Antibody mutations against a putative pterin-4-alpha-carbinolamine dehydratase

A histidine stands out from a helix at this site on the putative pterin-4-alpha-carbinolamine dehydratase of Micrococcaceae, among nonpolar side chains and near an acidic helix. The binder is an antibody Fv. Nothing here has been assayed: all structures and effects on binding are a model's predictions.

Target: MSPDEVLNTEELERNLQRLPGWSYEAGTLRTRVACASAQQAIDLFAEIAELAQQAEHHPDVDWRFDKLLIALTSHDVGGKITARDVALAQQISHAVLAAQADLG

Starting design: VH: EVQLVQSGAEVKKPGSSVKVSCKASGGTFSNAVVSWVRQAPGQGLEWMGVIYLILGDTNYAQKFQGRVTITADESTSTAYMELSSLRSEDTAVYYCARMGTAKEEKKKGYYWGQGTLVTVSS VL: NFMLTQPHSVSESPGKTVTISCTRSSGKIFTNRVQWYQQRPGSAPTTVIYDKNNRPSGVPDRFSGSIDSSSNSASLTISGLKTEDEADYYCQSNDALTQHMVFGGGTKLTVL

Predicted complex (target, then binder):
Amino acid sequence: MSPDEVLNTEELERNLQRLPGWSYEAGTLRTRVACASAQQAIDLFAEIAELAQQAEHHPDVDWRFDKLLIALTSHDVGGKITARDVALAQQISHAVLAAQADLG
Amino acid sequence: EVQLVQSGAEVKKPGSSVKVSCKASGGTFSNAVVSWVRQAPGQGLEWMGVIYLILGDTNYAQKFQGRVTITADESTSTAYMELSSLRSEDTAVYYCARMGTAKEEKKKGYYWGQGTLVTVSS
Amino acid sequence: NFMLTQPHSVSESPGKTVTISCTRSSGKIFTNRVQWYQQRPGSAPTTVIYDKNNRPSGVPDRFSGSIDSSSNSASLTISGLKTEDEADYYCQSNDALTQHMVFGGGTKLTVL
């Protein structure tokens, strides 16, 4: 419904079923991306940044050589999960899989 | 070796629908990302849409939104593309193309089916 | 989106080197992966380069890919040209926002 609405427990569980490779932990949606090389990780980070800029919603990204650790939460609503987090997670999943990188 | 074998050529009338199949062998189908691409006679390659089997979702080119449906059957390792409301401009060779994942595939890259000619004429 | 522009045709003699360009109209090419496909007449495309400069198994190392950020273009380079390389070549990249595939118009390579 509204992109700013906080997901309740049932909504969160339902959306996680459609987000293979993502988990919920301590108020955040998290995933790990494993790439074939550091260059692939750099390129994927740039794509994720482009997605975030367009969505006006930004994940925390921890780049470690050929891996990205990604965390999503809505800080403006007290560090809870909103529809914006779920939507961006879905877009990130598409980018990761299209790049032939591993999600999860 | 991943191989993609598509269904045979079809001749269709305007206004009808066509459903092309793409059967995969070799590799793991459940982690597949399968795109459909067409090529009209003498023309270039045109993307139609994709299915992400891991995620269970599809994404379609705007041009085909509302006319194309991409599905898959994991039990038979087969992807399908259905195009409705056919017009003469839909005469083309239709290709499926697949990618594997880094975890389960020893070879990377895009694999193409042999193509399926669909002719739309009255 | 964006368009990928390729020359209509290129030609070169056996044993020589040819480069086929692929220029992106908007947005930056270096932030996206680029694939190259070979299509011989009457045949399906086959992948010769994926993700900028990687060769699938079985593709000879005389095929190489590169990116030039200053011209916002990708290039396919084929050295030691053989008559069997005569084909149409397509570049392809995804729109980062939608992951829609975008193809170049294709380049006909003639080996004289």

Numbering runs sequentially along each chain. Antibody residues are marked heavy or light, and all others belong to the target. Each step is compared with the working design, the best so far.

Step 1 combines heavy D57T, light T31H and light L97P. Initially, heavy D57 hydrogen-bonds to H94, light T31 rests on A46, and light L97 lies against E50, L51 and Q54. The modelled interaction gets weaker, so the starting design stays. The first two positions keep their contacts, while proline retains Q54 and a backbone hydrogen bond to Q91 but no longer reaches E50 or L51. That lost packing may contribute.

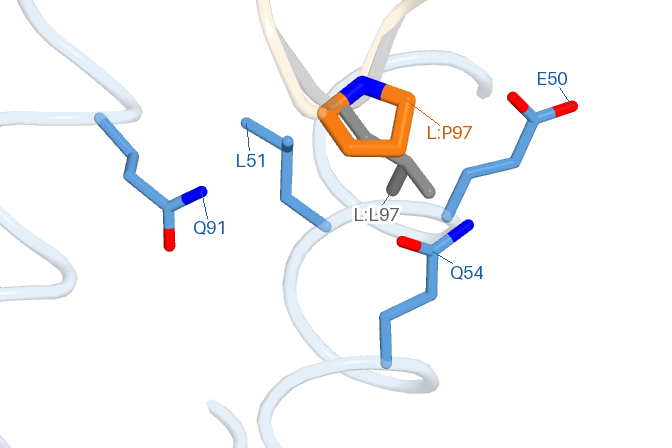
Light L97P near target E50, L51, Q54 and Q91, with the old side chain gray, the new one orange and target residues blue. Here and below, any dashes link polar atoms that lie close in one sampled model; the text follows the consensus of the predictions, so the two can differ.

Step 2 pairs light N32K in CDR-L1 with light Y50S in the framework, replacing residues that only graze E47 and Q100, respectively. The modelled interaction gets stronger, and both enter the working design. Light K32 forms a salt bridge with E50, the serine makes no lasting contact, and heavy G109 loses its backbone hydrogen bond to Q100. Positive charge facing the acidic helix is the likely benefit, though neither mutation is tested alone.

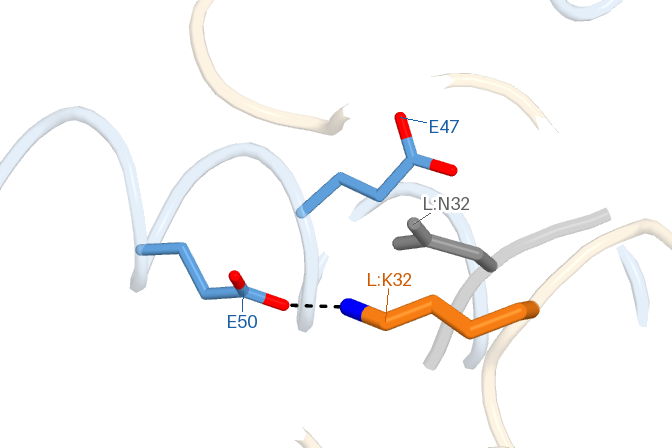
Light N32K beside target E47 and E50.

Step 3 brings heavy Y52T and light T31R. The CDR-H2 tyrosine covers H94 and L97, and light T31 touches A46. The result is a much weaker modelled interaction, and both are dropped. Arginine still meets A46, but heavy T52 reaches only H94, and light Q99 gives up E47, A95 and A98 while gaining a hydrogen bond to H94. A short threonine probably cannot replace the ring's broad surface, although the arginine may also cost something.

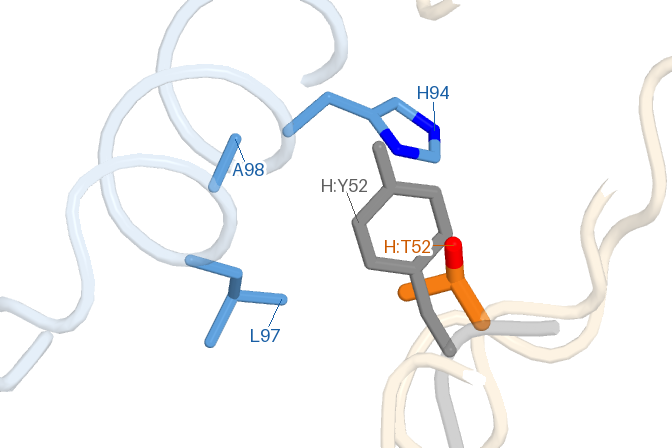
Heavy Y52T with target H94, L97 and A98.

Step 4 tries heavy L55V and light R33Y. Heavy L55, in CDR-H2, nestles among P20, S93, H94 and L97, while light R33 forms a salt bridge with E47 and touches A99. The modelled interaction weakens sharply, and neither is kept. Valine falls short of S93 and H94, tyrosine meets E47 with a neutral hydrogen bond and packing, and the light K32 bridge to E50 disappears. Reduced packing and lost charge pairing could both matter.

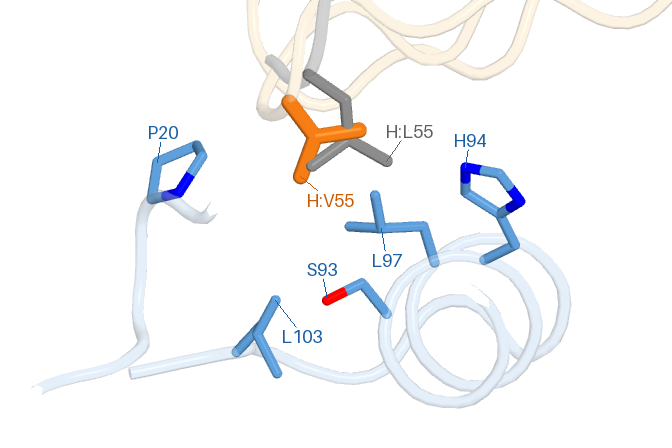
Heavy L55V among target P20, S93, H94 and L97.

Step 5 makes heavy D57T alone, at the CDR-H2 aspartate that hydrogen-bonds to H94. This strengthens the modelled interaction and is carried forward. Threonine preserves the bond and also packs against the histidine, although light Q99 loses its contact there. A hydroxyl paired with a methyl group seems to suit this polar ring, which suggests that the loss in step 1 comes from the light mutations.

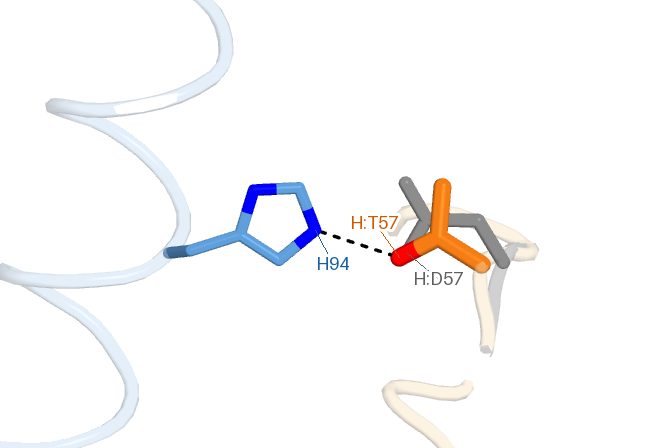
Heavy D57T beside target H94.

Step 6 introduces heavy I54V, heavy M99T and light R33K, where the existing residues touch L97, Q100 and A99, respectively. The modelled interaction becomes much weaker, and the set is discarded. Valine contacts P20 and L97, threonine stays on Q100, and lysine hydrogen-bonds to Q100 and the A99 backbone. Packing is lost elsewhere, between heavy T57 and H94 and between light L97 and E50, but the contacts do not clearly explain so large a drop.

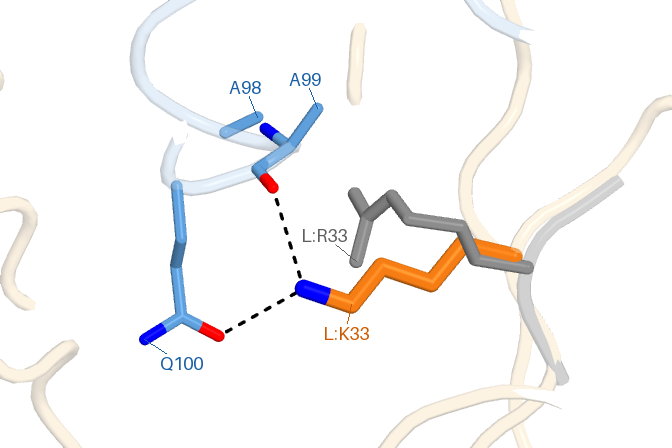
Light R33K near target A98, A99 and Q100.

Step 7 joins heavy L55F, heavy G100N and light N94F. Heavy L55 occupies its patch around P20 and H94, the heavy G100 backbone hydrogen-bonds to Q100, and light N94 brushes A98. A weaker modelled interaction follows, leaving the working design unchanged. Heavy F55 extends to Q90 and L103, and light F94 covers H94, A95 and A98, but heavy N100 has no stable contact. The antibody shifts, taking heavy Y52 and heavy I54 off L97, so the added bulk may displace existing packing.

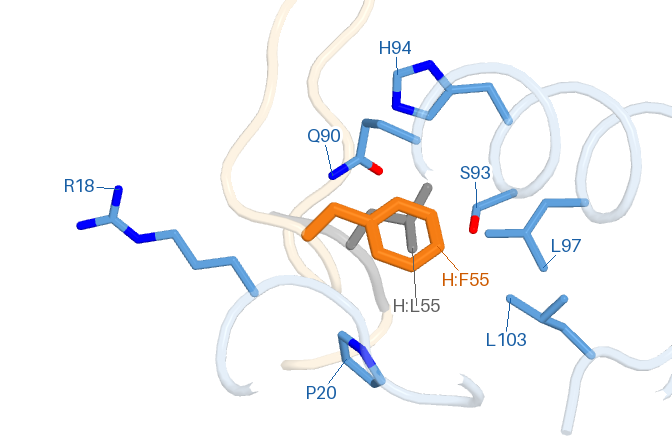
Heavy L55F with target P20, Q90, S93, H94, L97 and L103.

Step 8 tests heavy K107L, at a CDR-H3 lysine with no persistent target contact. The modelled interaction is about the same, and the mutation is not adopted. Leucine touches A36 while heavy K106 lets go of Q100, changes that may offset each other.

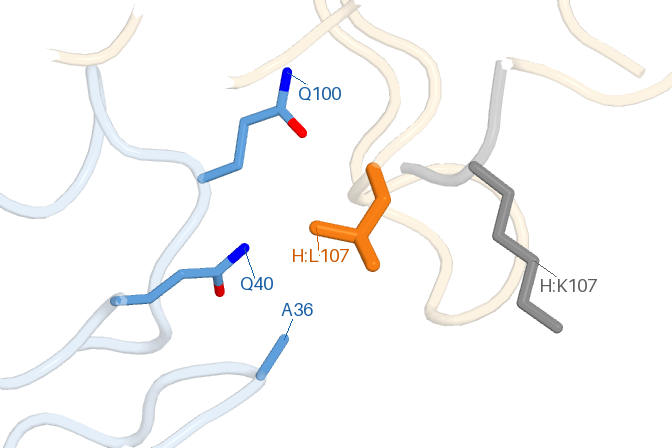
Heavy K107L near target A36, Q40 and Q100.

Step 9 makes heavy T57G, heavy M99V and light A96Q. The current residues contact H94, Q100 and E47, in that order. The modelled interaction is far weaker, and all three are set aside. The antibody cannot be placed reliably on the target, so there are no new contacts to interpret. Glycine necessarily removes the side chain that engages H94, which is one possible cause.

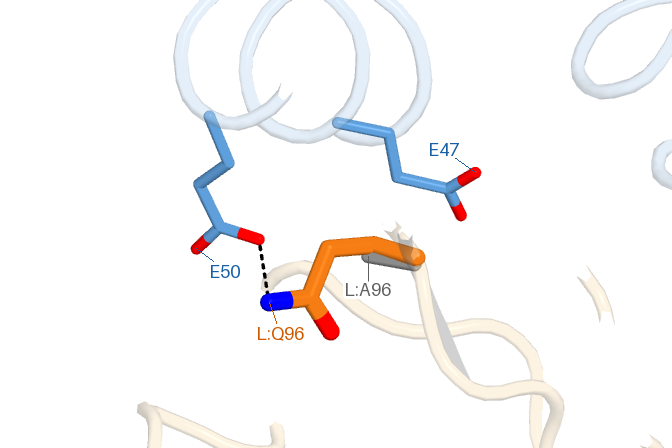
Light A96Q with target E47 and E50.

Step 10 is heavy L55S alone, replacing the leucine that sits against P20, S93, H94 and L97. The modelled interaction gets weaker, so leucine stays. Serine hydrogen-bonds to H94 but supplies none of that packing, while heavy T57 loses its own bond to H94 and heavy Y52 leaves L97. This patch appears to favor nonpolar coverage over a small polar group.

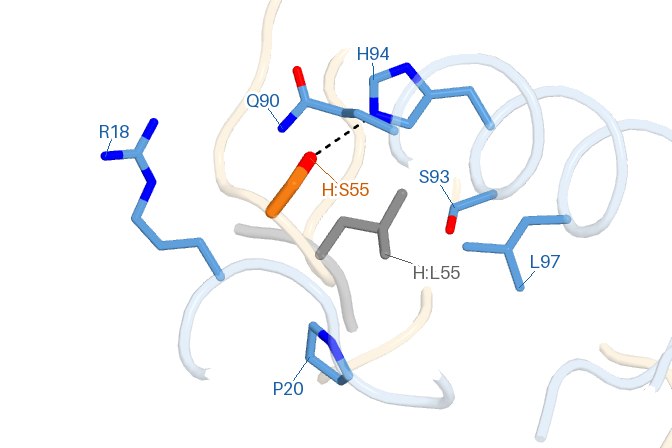
Heavy L55S among target P20, S93, H94 and L97.

Step 11 combines heavy L55I, at the same patch, with light R33S and light D51S. Light R33 touches A99, and light D51 hydrogen-bonds to Q40 while lying near the similarly charged D43. Together they make the modelled interaction much weaker and are rejected. Isoleucine misses S93, light S33 only skims E47, light S51 has no firm contact, and light Q99 loses its hydrogen bond to E47. Any relief from charge repulsion seems outweighed by these losses.

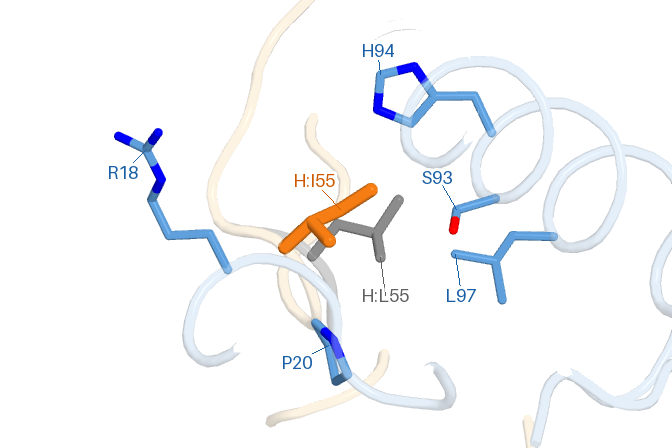
Heavy L55I beside target P20, S93, H94 and L97.

Step 12 applies heavy L55Q, heavy M99N and heavy K106V. The leucine fills its usual patch, the methionine rests on Q100, and the lysine engages Q100 and forms a salt bridge with D102. The modelled interaction weakens greatly, and none is retained. Glutamine offers only a hydrogen bond to H94, asparagine scarcely reaches L97 and Q100, and valine holds no contact. Losing nonpolar packing along with a charge pair is a plausible explanation.

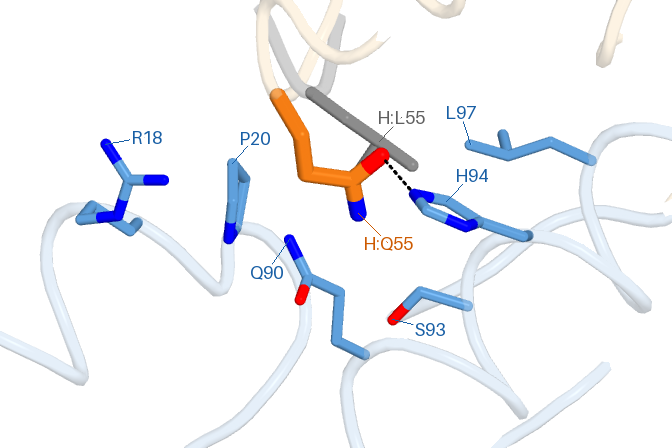
Heavy L55Q with target P20, S93, H94 and L97.

Step 13 makes only light T31I, at the CDR-L1 threonine that rests on A46. The modelled interaction comes out much weaker, and threonine remains. Isoleucine also touches A46, and light Q99 gains packing on H94, so the contacts leave the result unexplained. Together with steps 1 and 3, it suggests a preference for a small polar side chain here.

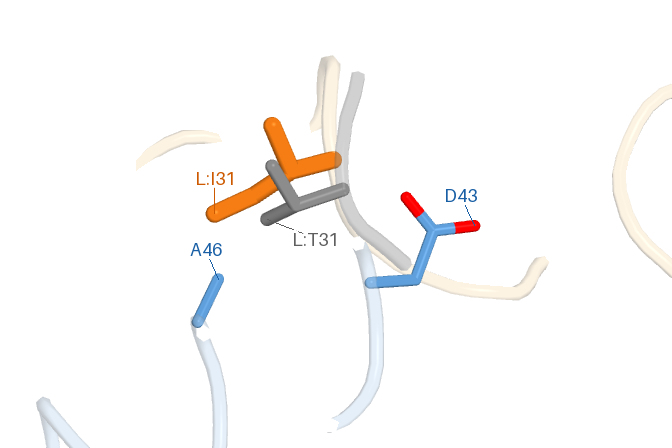
Light T31I near target D43 and A46.

Step 14 brings heavy I54R, heavy T101G and heavy K107L. The CDR-H2 isoleucine lies on L97, while neither CDR-H3 residue touches the target consistently. The modelled interaction grows stronger, and all three join the working design. Arginine lies against P20 and hydrogen-bonds to the L103 backbone. The glycine and leucine make no lasting contact, but heavy A102 now meets A101, and heavy G109 regains its bond to Q100 as heavy K106 releases that residue. Since heavy K107L alone changes little, arginine's reach or glycine's flexibility probably helps, though their effects cannot be separated.

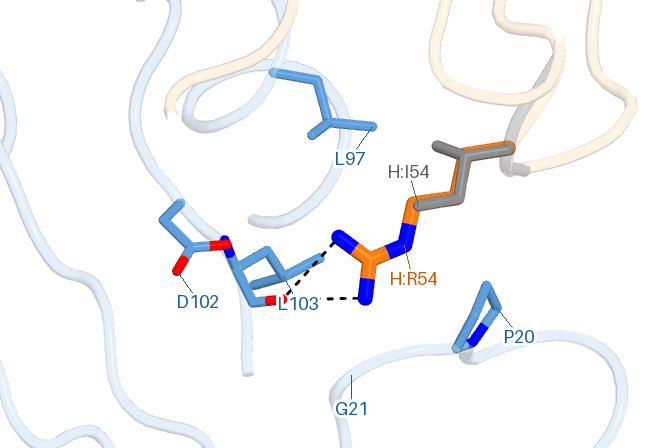
Heavy I54R with target P20, G21, L97, D102 and L103.

Step 15 pairs light D51L and light Q99L. The aspartate sits near D43, and the CDR-L3 glutamine hydrogen-bonds to E47 while touching H94, A95 and A98. The modelled interaction gets weaker, and both are left out. Light L51 touches Q100, and light L99 keeps the glutamine's packing but cannot make its hydrogen bond. The salt bridges from light K32 to E50 and light K52 to D43 also vanish, suggesting a poorer match to the acidic helix.

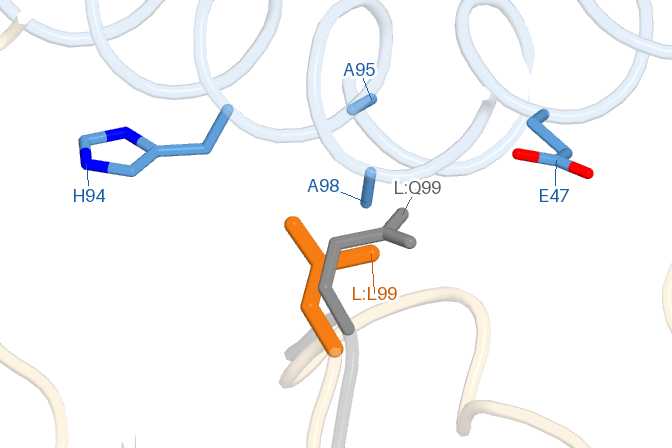
Light Q99L among target E47, H94, A95 and A98.

The best design overall is that of step 14, with a far stronger modelled interaction than the start. It carries heavy I54R, D57T, T101G and K107L, and light N32K and Y50S.

Final design: VH: EVQLVQSGAEVKKPGSSVKVSCKASGGTFSNAVVSWVRQAPGQGLEWMGVIYLRLGTTNYAQKFQGRVTITADESTSTAYMELSSLRSEDTAVYYCARMGGAKEEKLKGYYWGQGTLVTVSS VL: NFMLTQPHSVSESPGKTVTISCTRSSGKIFTKRVQWYQQRPGSAPTTVISDKNNRPSGVPDRFSGSIDSSSNSASLTISGLKTEDEADYYCQSNDALTQHMVFGGGTKLTVL

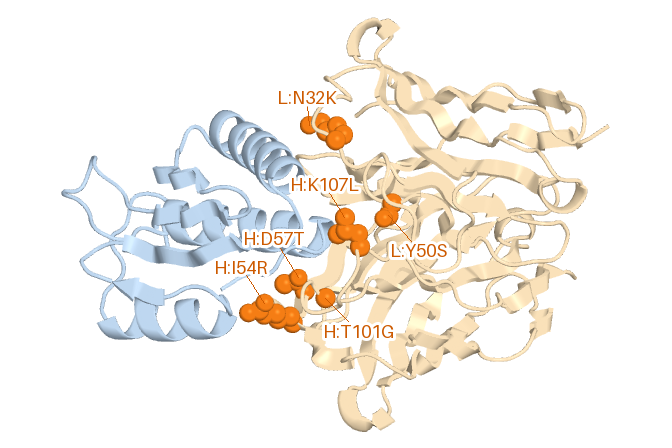
The whole final complex, with the target pale blue, the antibody pale orange and side chains that differ from the start as orange spheres.

The predictions favor close packing around target P20, H94 and L97: an aromatic ring at heavy 52, leucine at heavy 55 and threonine at heavy 57, the last two supported by single mutations. Along the target loop from Q100 to L103, they favor arginine at heavy 54, methionine at heavy 99 and backbone hydrogen bonds from CDR-H3 glycines, though this evidence comes from combined mutations. Target D43, E47 and E50 are best matched by positive side chains at light 52, light 33 and light 32, supported by glutamine at light 99 and leucine at light 97.

The predictions disfavor isoleucine in place of light T31 and serine in place of heavy L55. Less directly, they argue against other shapes at those positions, replacing light R33, shortening heavy Y52 or heavy M99, and trading polar contacts with the acidic helix for nonpolar ones.